A minibinder for a DUF2267 domain-containing protein

The target is a DUF2267 domain-containing protein from Pseudomonadaceae, or possibly one domain of it.

Target sequence: MPRQVDVLSKSVQQTSIWLDEVTELLETDDKETAYQALRAVLMCVRDRIGVDNAAHLAAQLPVLIRGVFYDGFHPAAEPSRERTREAFLTKIHGSVTNLGVDSEKAARAVLEVMARHIDPHETEKVAGMFPAELRDLWPDRSRLH

Starting binder, a minibinder of 63 residues: SKEKREYLIAVYEIQQRQQETAYKPEEEFLKKHPDDEIIKKSLEEIKEVLKAIKEIIEELKSQ

Structure prediction before any mutation:
Amino acid sequence: MPRQVDVLSKSVQQTSIWLDEVTELLETDDKETAYQALRAVLMCVRDRIGVDNAAHLAAQLPVLIRGVFYDGFHPAAEPSRERTREAFLTKIHGSVTNLGVDSEKAARAVLEVMARHIDPHETEKVAGMFPAELRDLWPDRSRLH
Amino acid sequence: SKEKREYLIAVYEIQQRQQETAYKPEEEFLKKHPDDEIIKKSLEEIKEVLKAIKEIIEELKSQ
């Protein structure tokens, strides 16, 4: 099988696994809902951690999800500075409320799936860039192992 | 069908643009950190996926 087809096939399989896990945590069978939650949460993380950290995190995502992560990205923009859970979740709310999904549930689900699949040290680094109130949205490391 | 073919072309063109957007930030990271193997692997994967997407789009349009 040609190498470039193999890379795309692997990423389709990996993306499907991520979406299945998100649907499970959201308690839905709707893949579109899972996709919109994944997109919204990843973009909020991306916009907060600065361009260099965003690039390094993205490099550990399945390549198709990596493309979604970068959609509409403005690397010269100032990073987002929300300090409260409510302010952060407001950014996600507009993307998922019409799909019947609670924004905190969406954030917790996507962050858990991401943490399951990327290097634990990367997860710790990214989570550590969030204020303490927002770190509670990230999964407990003892549950990931 | 022609309608399914046109839909697939549109989906792949979106992915093509998204992957092209990823390329510049990762290249800039690599300039700052030229030995980073994670970014090198990611850039290689992006190049391979873009090549595959281009071939798929060309095949779909030739039908």

The site on the target is mostly helical. It includes an N-terminal stretch from Arg3 to Leu8, a patch formed by Asp52, Ala55, His56 and Ala59, and a run from Val63 to Tyr70 that leads into a loop at Asp71. The binder meets it with two helices.

All structures and outcomes here are computed, with each mutation's effect inferred from a predicted interface rather than measured. Each round mutates the best binder so far, called the reference.

After the mutation of phenylalanine 29 to tyrosine, does predicted binding go down? No, it stays about level. Either ring, on the binder's first helix, lies against target Asp52, Ala55 and His56, and the added hydroxyl seems to find nothing new. The starting design remains the reference.

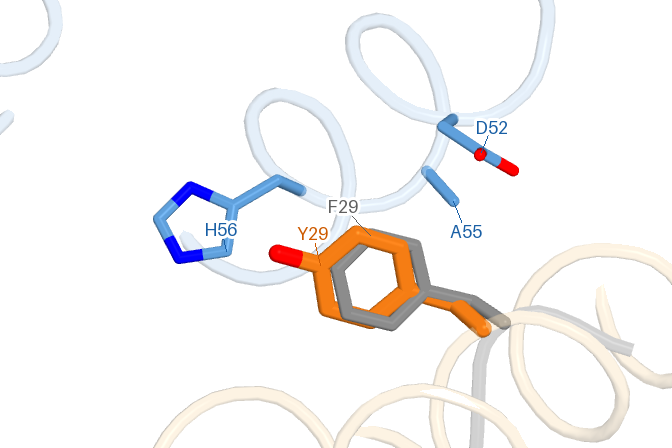
Phenylalanine 29 to tyrosine beside target Asp52, Ala55 and His56, with the old side chain gray, the new one orange and target residues blue. In every panel, a dashed line is a polar contact in that particular model; the text counts only contacts that most of the models share.

Is the proline 25 to alanine variant predicted to bind worse than the reference? No, better. Both residues touch target Tyr70 from the first helix. Elsewhere, binder Ile46 gains contact with target Arg66, while binder Ile38 and Val49 lose target Ala59 and Val7, respectively. Proline lacks the backbone hydrogen that a helix uses for bonding, so alanine may allow a more regular helix. This variant becomes the reference.

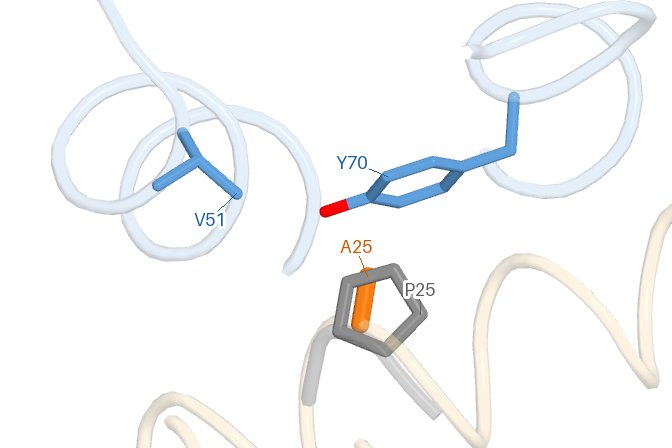
Proline 25 to alanine, with target Val51 and Tyr70.

Do phenylalanine 29 to tyrosine and glutamate 48 to aspartate together give better predicted affinity? Yes, they do. Binder Tyr29 keeps the old ring's neighbours. On the second helix, Glu48 touches only target Val7, whereas Asp48 also meets target Gln4 and forms a salt bridge with target Arg3. Binder Val49 regains target Val7, and binder Ile39 loses target Ala55. Since the tyrosine alone makes little difference in the starting design, aspartate is the likelier cause. Both mutations are carried forward.

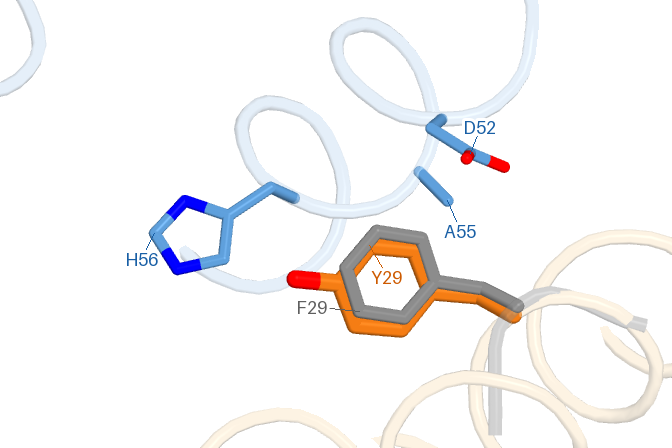
Phenylalanine 29 to tyrosine, with target Asp52, Ala55 and His56.

How does a variant with glutamine 18 to valine and glutamate 26 to histidine fare against the target? It is predicted to fare worse than the reference. Both positions are on the first helix. Val18 keeps glutamine's contacts with target Gly67 and Asp71. Where Glu26 only grazes the target, His26 lies against target Ala55, Ala59, Arg66 and Tyr70, hydrogen bonding to Tyr70 and the Ala55 backbone. These added contacts do not explain the decline, and neither mutation can be singled out. Both are dropped.

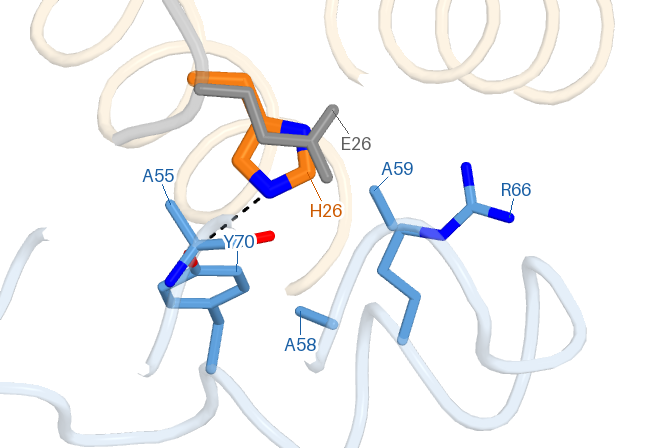
Glutamate 26 to histidine, with target Ala55, Ala59, Arg66 and Tyr70.

Would you expect glutamine 19 to tryptophan with glutamate 45 to leucine to loosen the binder's hold? Yes, the predicted hold loosens greatly. In the reference, Gln19 on the first helix hydrogen bonds to the backbone of target Val63, and Glu45 on the second forms a salt bridge with target Arg66. The variant cannot be placed reliably, so its contacts are unknown. Replacing these polar partners with hydrophobic side chains may remove anchors, though this round cannot divide the blame. The reference stands.

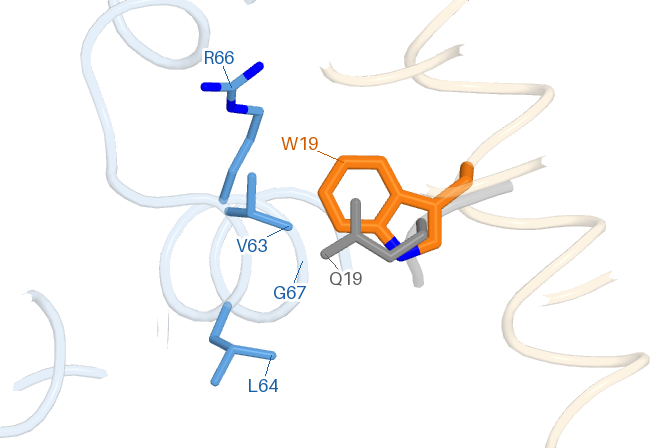
Glutamine 19 to tryptophan, with target Val63, Leu64, Arg66 and Gly67.

Does glutamate 26 to aspartate damage binding? It does not; predicted binding is stable. Binder Glu26 only brushes target Ala55, Ala58, Ala59 and Arg66, and the shorter aspartate makes no lasting contact. There is apparently little to lose, and the reference is unchanged.

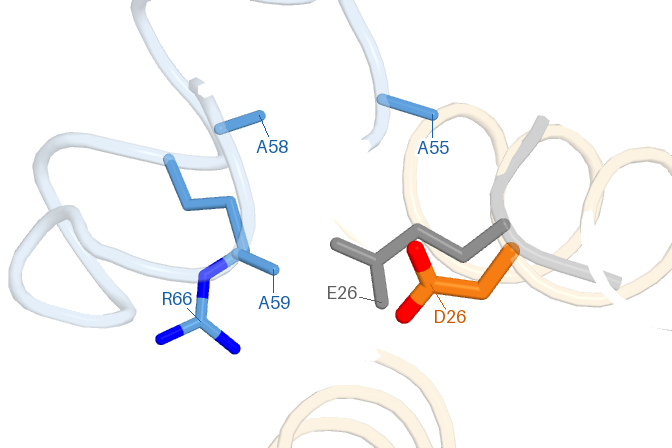
Glutamate 26 to aspartate, with target Ala55, Ala58, Ala59 and Arg66.

After glutamate 26 to tyrosine and valine 49 to tyrosine, does predicted binding fall? No, it stays roughly level. Binder Tyr26 hydrogen bonds to the target backbone at Ala55 and Ala59 and touches target Arg66 and Tyr70. On the second helix, Tyr49 keeps valine's contacts with target Val7, Leu8 and Val63 and adds Ser11. Binder Gln18 and Tyr29 gain hydrogen bonds, but binder Ser42 loses one to target Arg66, and binder Asp48 no longer nestles against target Arg3 and Gln4. Gains and losses may cancel. Neither mutation is kept.

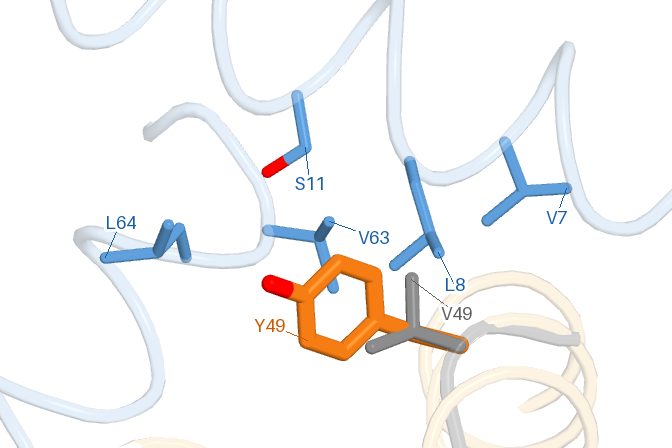
Valine 49 to tyrosine, with target Val7, Leu8, Ser11 and Val63.

Is the threonine 21 to phenylalanine variant worse at binding than the reference? Yes, it is predicted to be far worse. Thr21, on the binder's first helix, rests against target Tyr70. Phenylalanine keeps that contact and extends to target Phe73 and Pro75, while binder Gln18 gains a hydrogen bond to target Asp71. The contacts do not account for the loss, although a large ring may fit awkwardly here. Threonine stays.

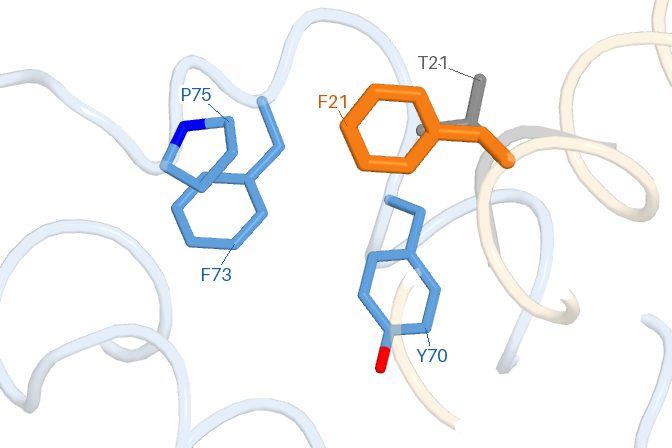
Threonine 21 to phenylalanine, with target Tyr70, Phe73 and Pro75.

Does glutamine 19 to lysine give better affinity than the reference has? No, predicted affinity is much poorer. Lysine lies along target Val63, Leu64 and Gly67 but lacks glutamine's hydrogen bond to the Val63 backbone. Binder Asp48 also loses its close fit with target Arg3 and Gln4. A neutral amide probably suits this spot because it satisfies the backbone without bringing a charge among nonpolar side chains. Glutamine is retained.

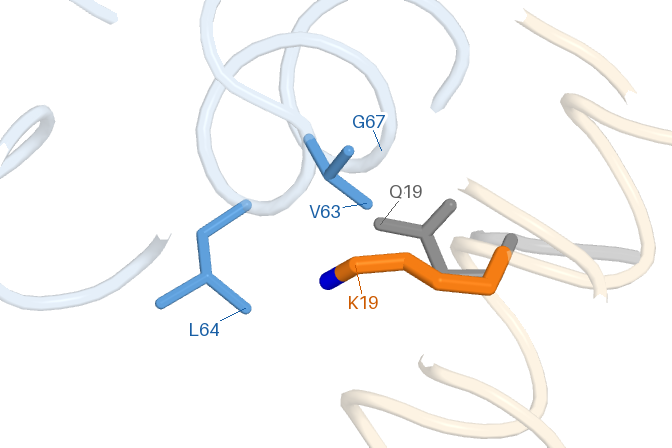
Glutamine 19 to lysine, with target Val63, Leu64 and Gly67.

How does the alanine 52 to asparagine variant compare with the reference? Its predicted binding is worse. Ala52, on the binder's second helix, tucks against target Gln4 and Leu8, whereas asparagine only skims target Asp6 and Leu8. Binder Asp48 and Lys51 also lose contact with target Gln4. The larger, polar side chain may prevent the helices from approaching closely. The mutation is discarded.

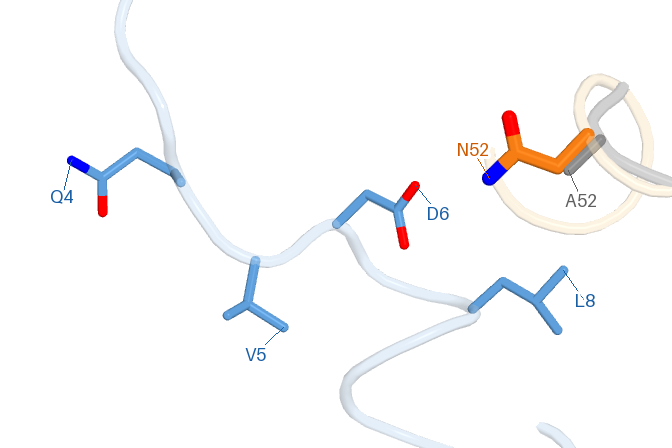
Alanine 52 to asparagine, with target Gln4, Val5, Asp6 and Leu8.

Would you expect glutamate 45 to tryptophan to loosen the hold on the target? Yes, the modelled hold is far looser. Tryptophan cannot reproduce glutamate's salt bridge with target Arg66, and no dependable arrangement of the complex emerges. The earlier variant containing leucine here behaves similarly, which suggests that the negative charge matters, though bulk may contribute. Glutamate stays.

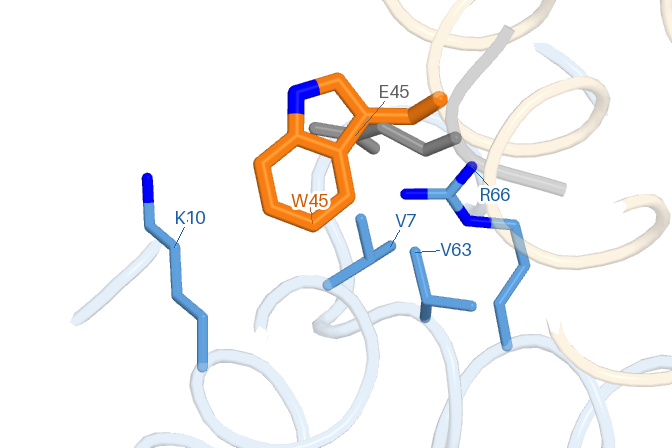
Glutamate 45 to tryptophan, with target Val7, Lys10, Val63 and Arg66.

Do glutamine 15 to isoleucine and aspartate 48 to tyrosine damage binding? They do not; computed binding is about the same. On the first helix, Gln15 touches target Leu64 and hydrogen bonds to its backbone, while Ile15 hardly reaches it. Binder Tyr48 keeps target Val7 but gives up target Gln4 and the Arg3 salt bridge. Binder Gln18 gains a hydrogen bond to target Asp71, and binder Ile46 loses target Arg66. The lost polar links therefore seem dispensable, at least in this combination. The reference does not change.

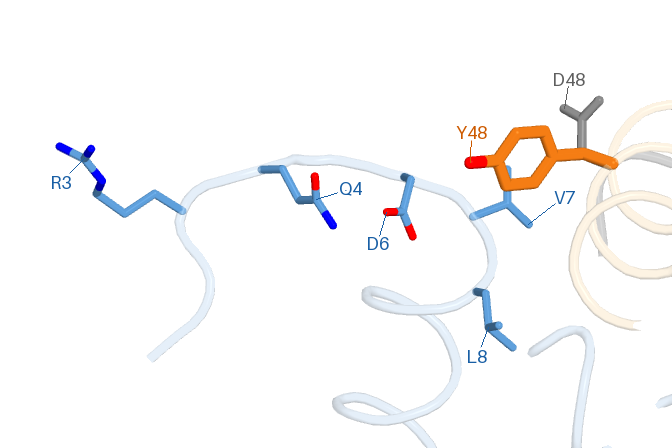
Aspartate 48 to tyrosine, with target Arg3, Gln4 and Val7.

After isoleucine 46 to methionine, does predicted binding go down? Yes, it does. Both side chains touch target Arg66 from the second helix, and binder Gln19 and Glu26 even gain contacts with target Val63 and Ala59, respectively. The contacts leave the decline unexplained, but flexible methionine may support this region less firmly than branched isoleucine, which is retained.

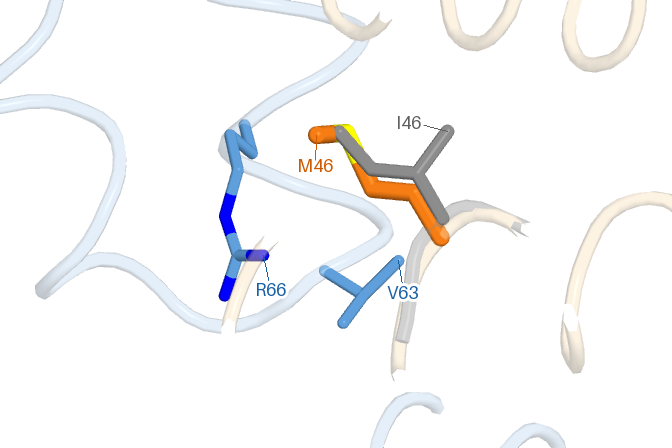
Isoleucine 46 to methionine, with target Val63 and Arg66.

Is the lysine 32 to phenylalanine variant worse at binding than the reference? No, it is predicted to be better. Lys32, at the end of the binder's first helix, forms a salt bridge with target Asp52, whereas phenylalanine has no persistent target contact. Elsewhere, binder Gln18 gains target Val68, and binder Glu26 now touches and hydrogen bonds to target Tyr70 as binder Thr21 leaves it. The benefit may be indirect, through a shift in how the helix sits. This variant becomes the reference.

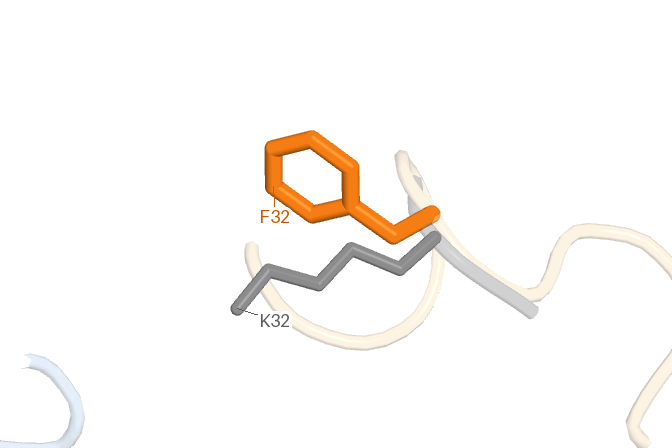
Lysine 32 to phenylalanine, with the old binder laid onto the new pose and no target residue near enough to draw.

Does glutamate 55 to isoleucine give this binder better affinity? No, predicted affinity is about equal. Neither side chain engages the target consistently from this position on the second helix, which probably explains why removing the charge matters so little. The mutation is not kept.

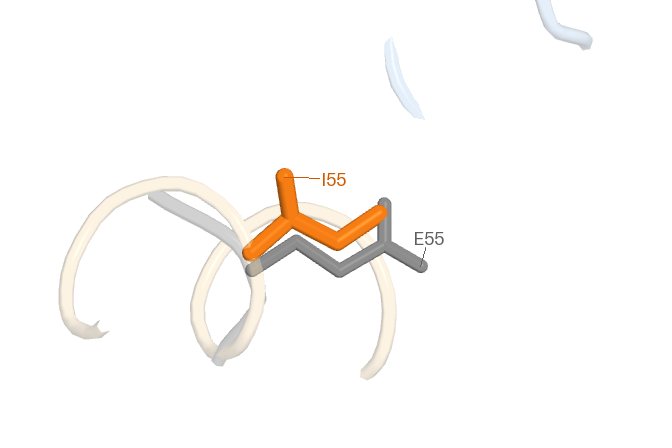
Glutamate 55 to isoleucine, with no target residue near enough to draw.

How does the isoleucine 39 to leucine variant fare compared with the reference? It is predicted to fare far worse. Ile39, early in the binder's second helix, sits against target Ala55 and His56, while leucine maintains no contact. The two are equal in size and both hydrophobic, so the position of the branch appears to decide the fit. Isoleucine stays.

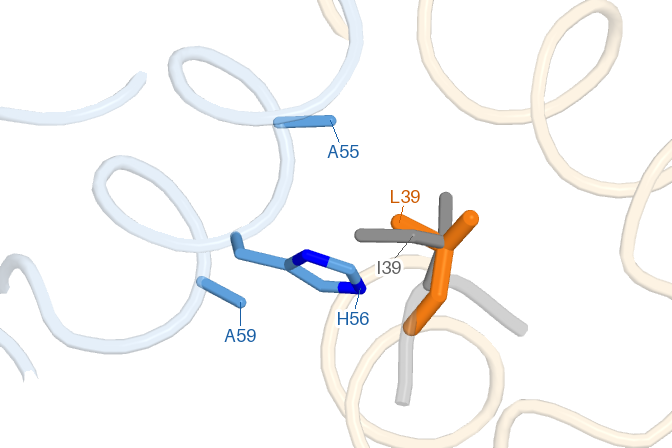
Isoleucine 39 to leucine, with target Ala55, His56 and Ala59.

Would you expect isoleucine 53 to leucine to loosen the binder's hold? No, the predicted hold is essentially unchanged. Binder Ile53 rests on target Leu8, which leucine only grazes. This contact, late in the second helix, seems peripheral enough to tolerate a change of shape. The reference stands.

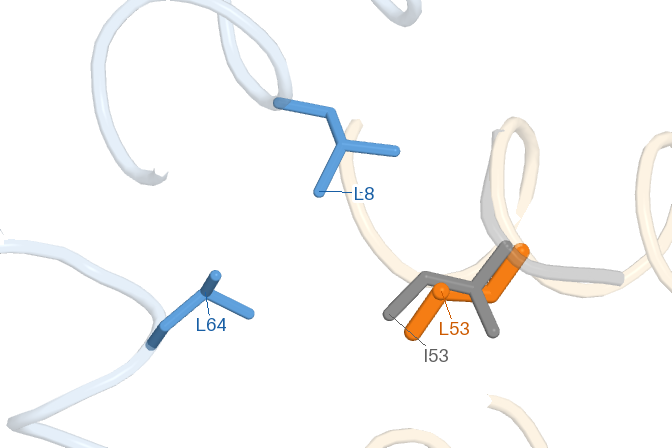
Isoleucine 53 to leucine, with target Leu8 and Leu64.

Does lysine 51 to valine damage binding to the target? It does not; modelled binding holds steady. Both residues touch target Gln4 from the second helix, suggesting that the contact needs neither lysine's length nor its charge. The reference keeps lysine.

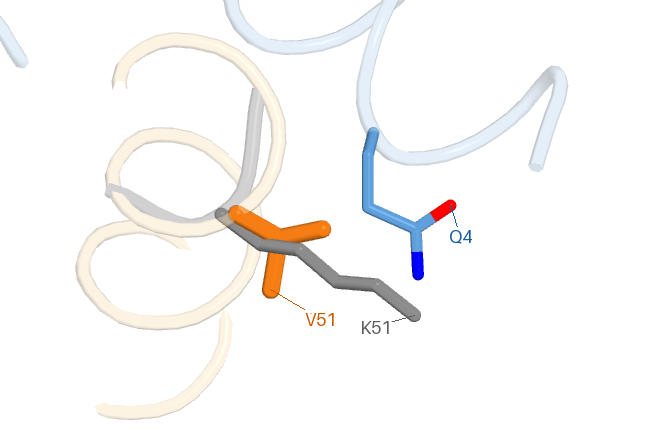
Lysine 51 to valine, with target Gln4.

After alanine 22 to valine, does predicted binding drop? Yes, sharply. Ala22, on the binder's first helix, lies against target Tyr70. Valine also reaches target Arg66, and binder Glu45 gains target Val63. However, binder Gln18 loses target Val68, and binder Glu26 loses both its contact and its hydrogen bond with target Tyr70. The extra methyl groups probably wedge apart a close fit. Alanine is retained.

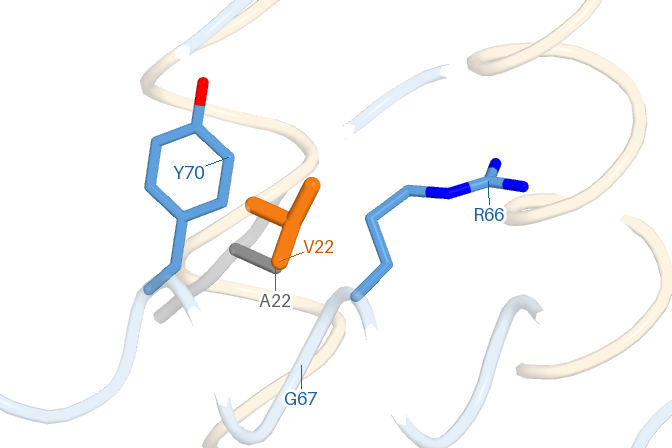
Alanine 22 to valine, with target Arg66, Gly67 and Tyr70.

The best design overall carries proline 25 to alanine, phenylalanine 29 to tyrosine, lysine 32 to phenylalanine and glutamate 48 to aspartate. It is predicted to bind far better than the starting design, and its interface is modelled with confidence.

Final sequence: SKEKREYLIAVYEIQQRQQETAYKAEEEYLKFHPDDEIIKKSLEEIKDVLKAIKEIIEELKSQ

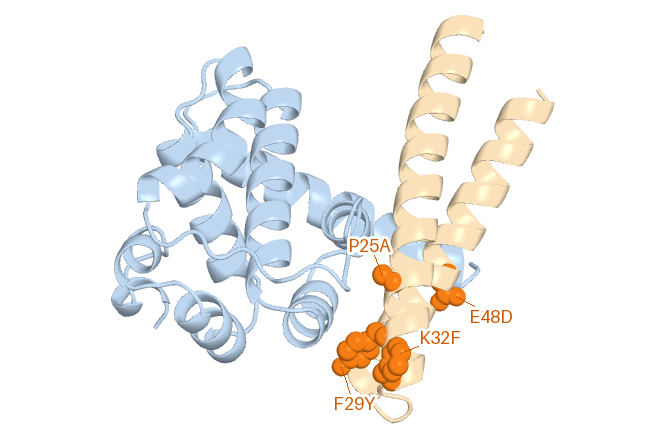
The final complex, with the target pale blue, the binder pale orange and the side chains that differ from the start as orange spheres.

The predictions favor a binder with polar anchors at the centre of the site: glutamine at 19 for the backbone of target Val63, and glutamate at 45 for target Arg66, which binder Ser42 also hydrogen bonds. Around these, they favor isoleucine at 39 against target Ala55 and His56, and at 46 against target Arg66. Small side chains suit the close approaches, with alanine at 22 and 25 facing target Tyr70, threonine nearby at 21, and alanine at 52 facing target Gln4 and Leu8.

Either aromatic residue tried serves at binder position 29. Aspartate at 48 probably helps, though its salt bridge appears replaceable, and phenylalanine is preferred to lysine at 32 despite making no lasting contact. Binder positions 51, 53 and 55 tolerate the substitutions tried.

The predictions argue against proline at binder position 25, added bulk at 21, 22 or 52, loss of the polar partners at 19 and 45, and even conservative replacements of the isoleucines at 39 and 46. Extra contacts alone are a poor guide, since several variants that gain them are predicted to bind worse.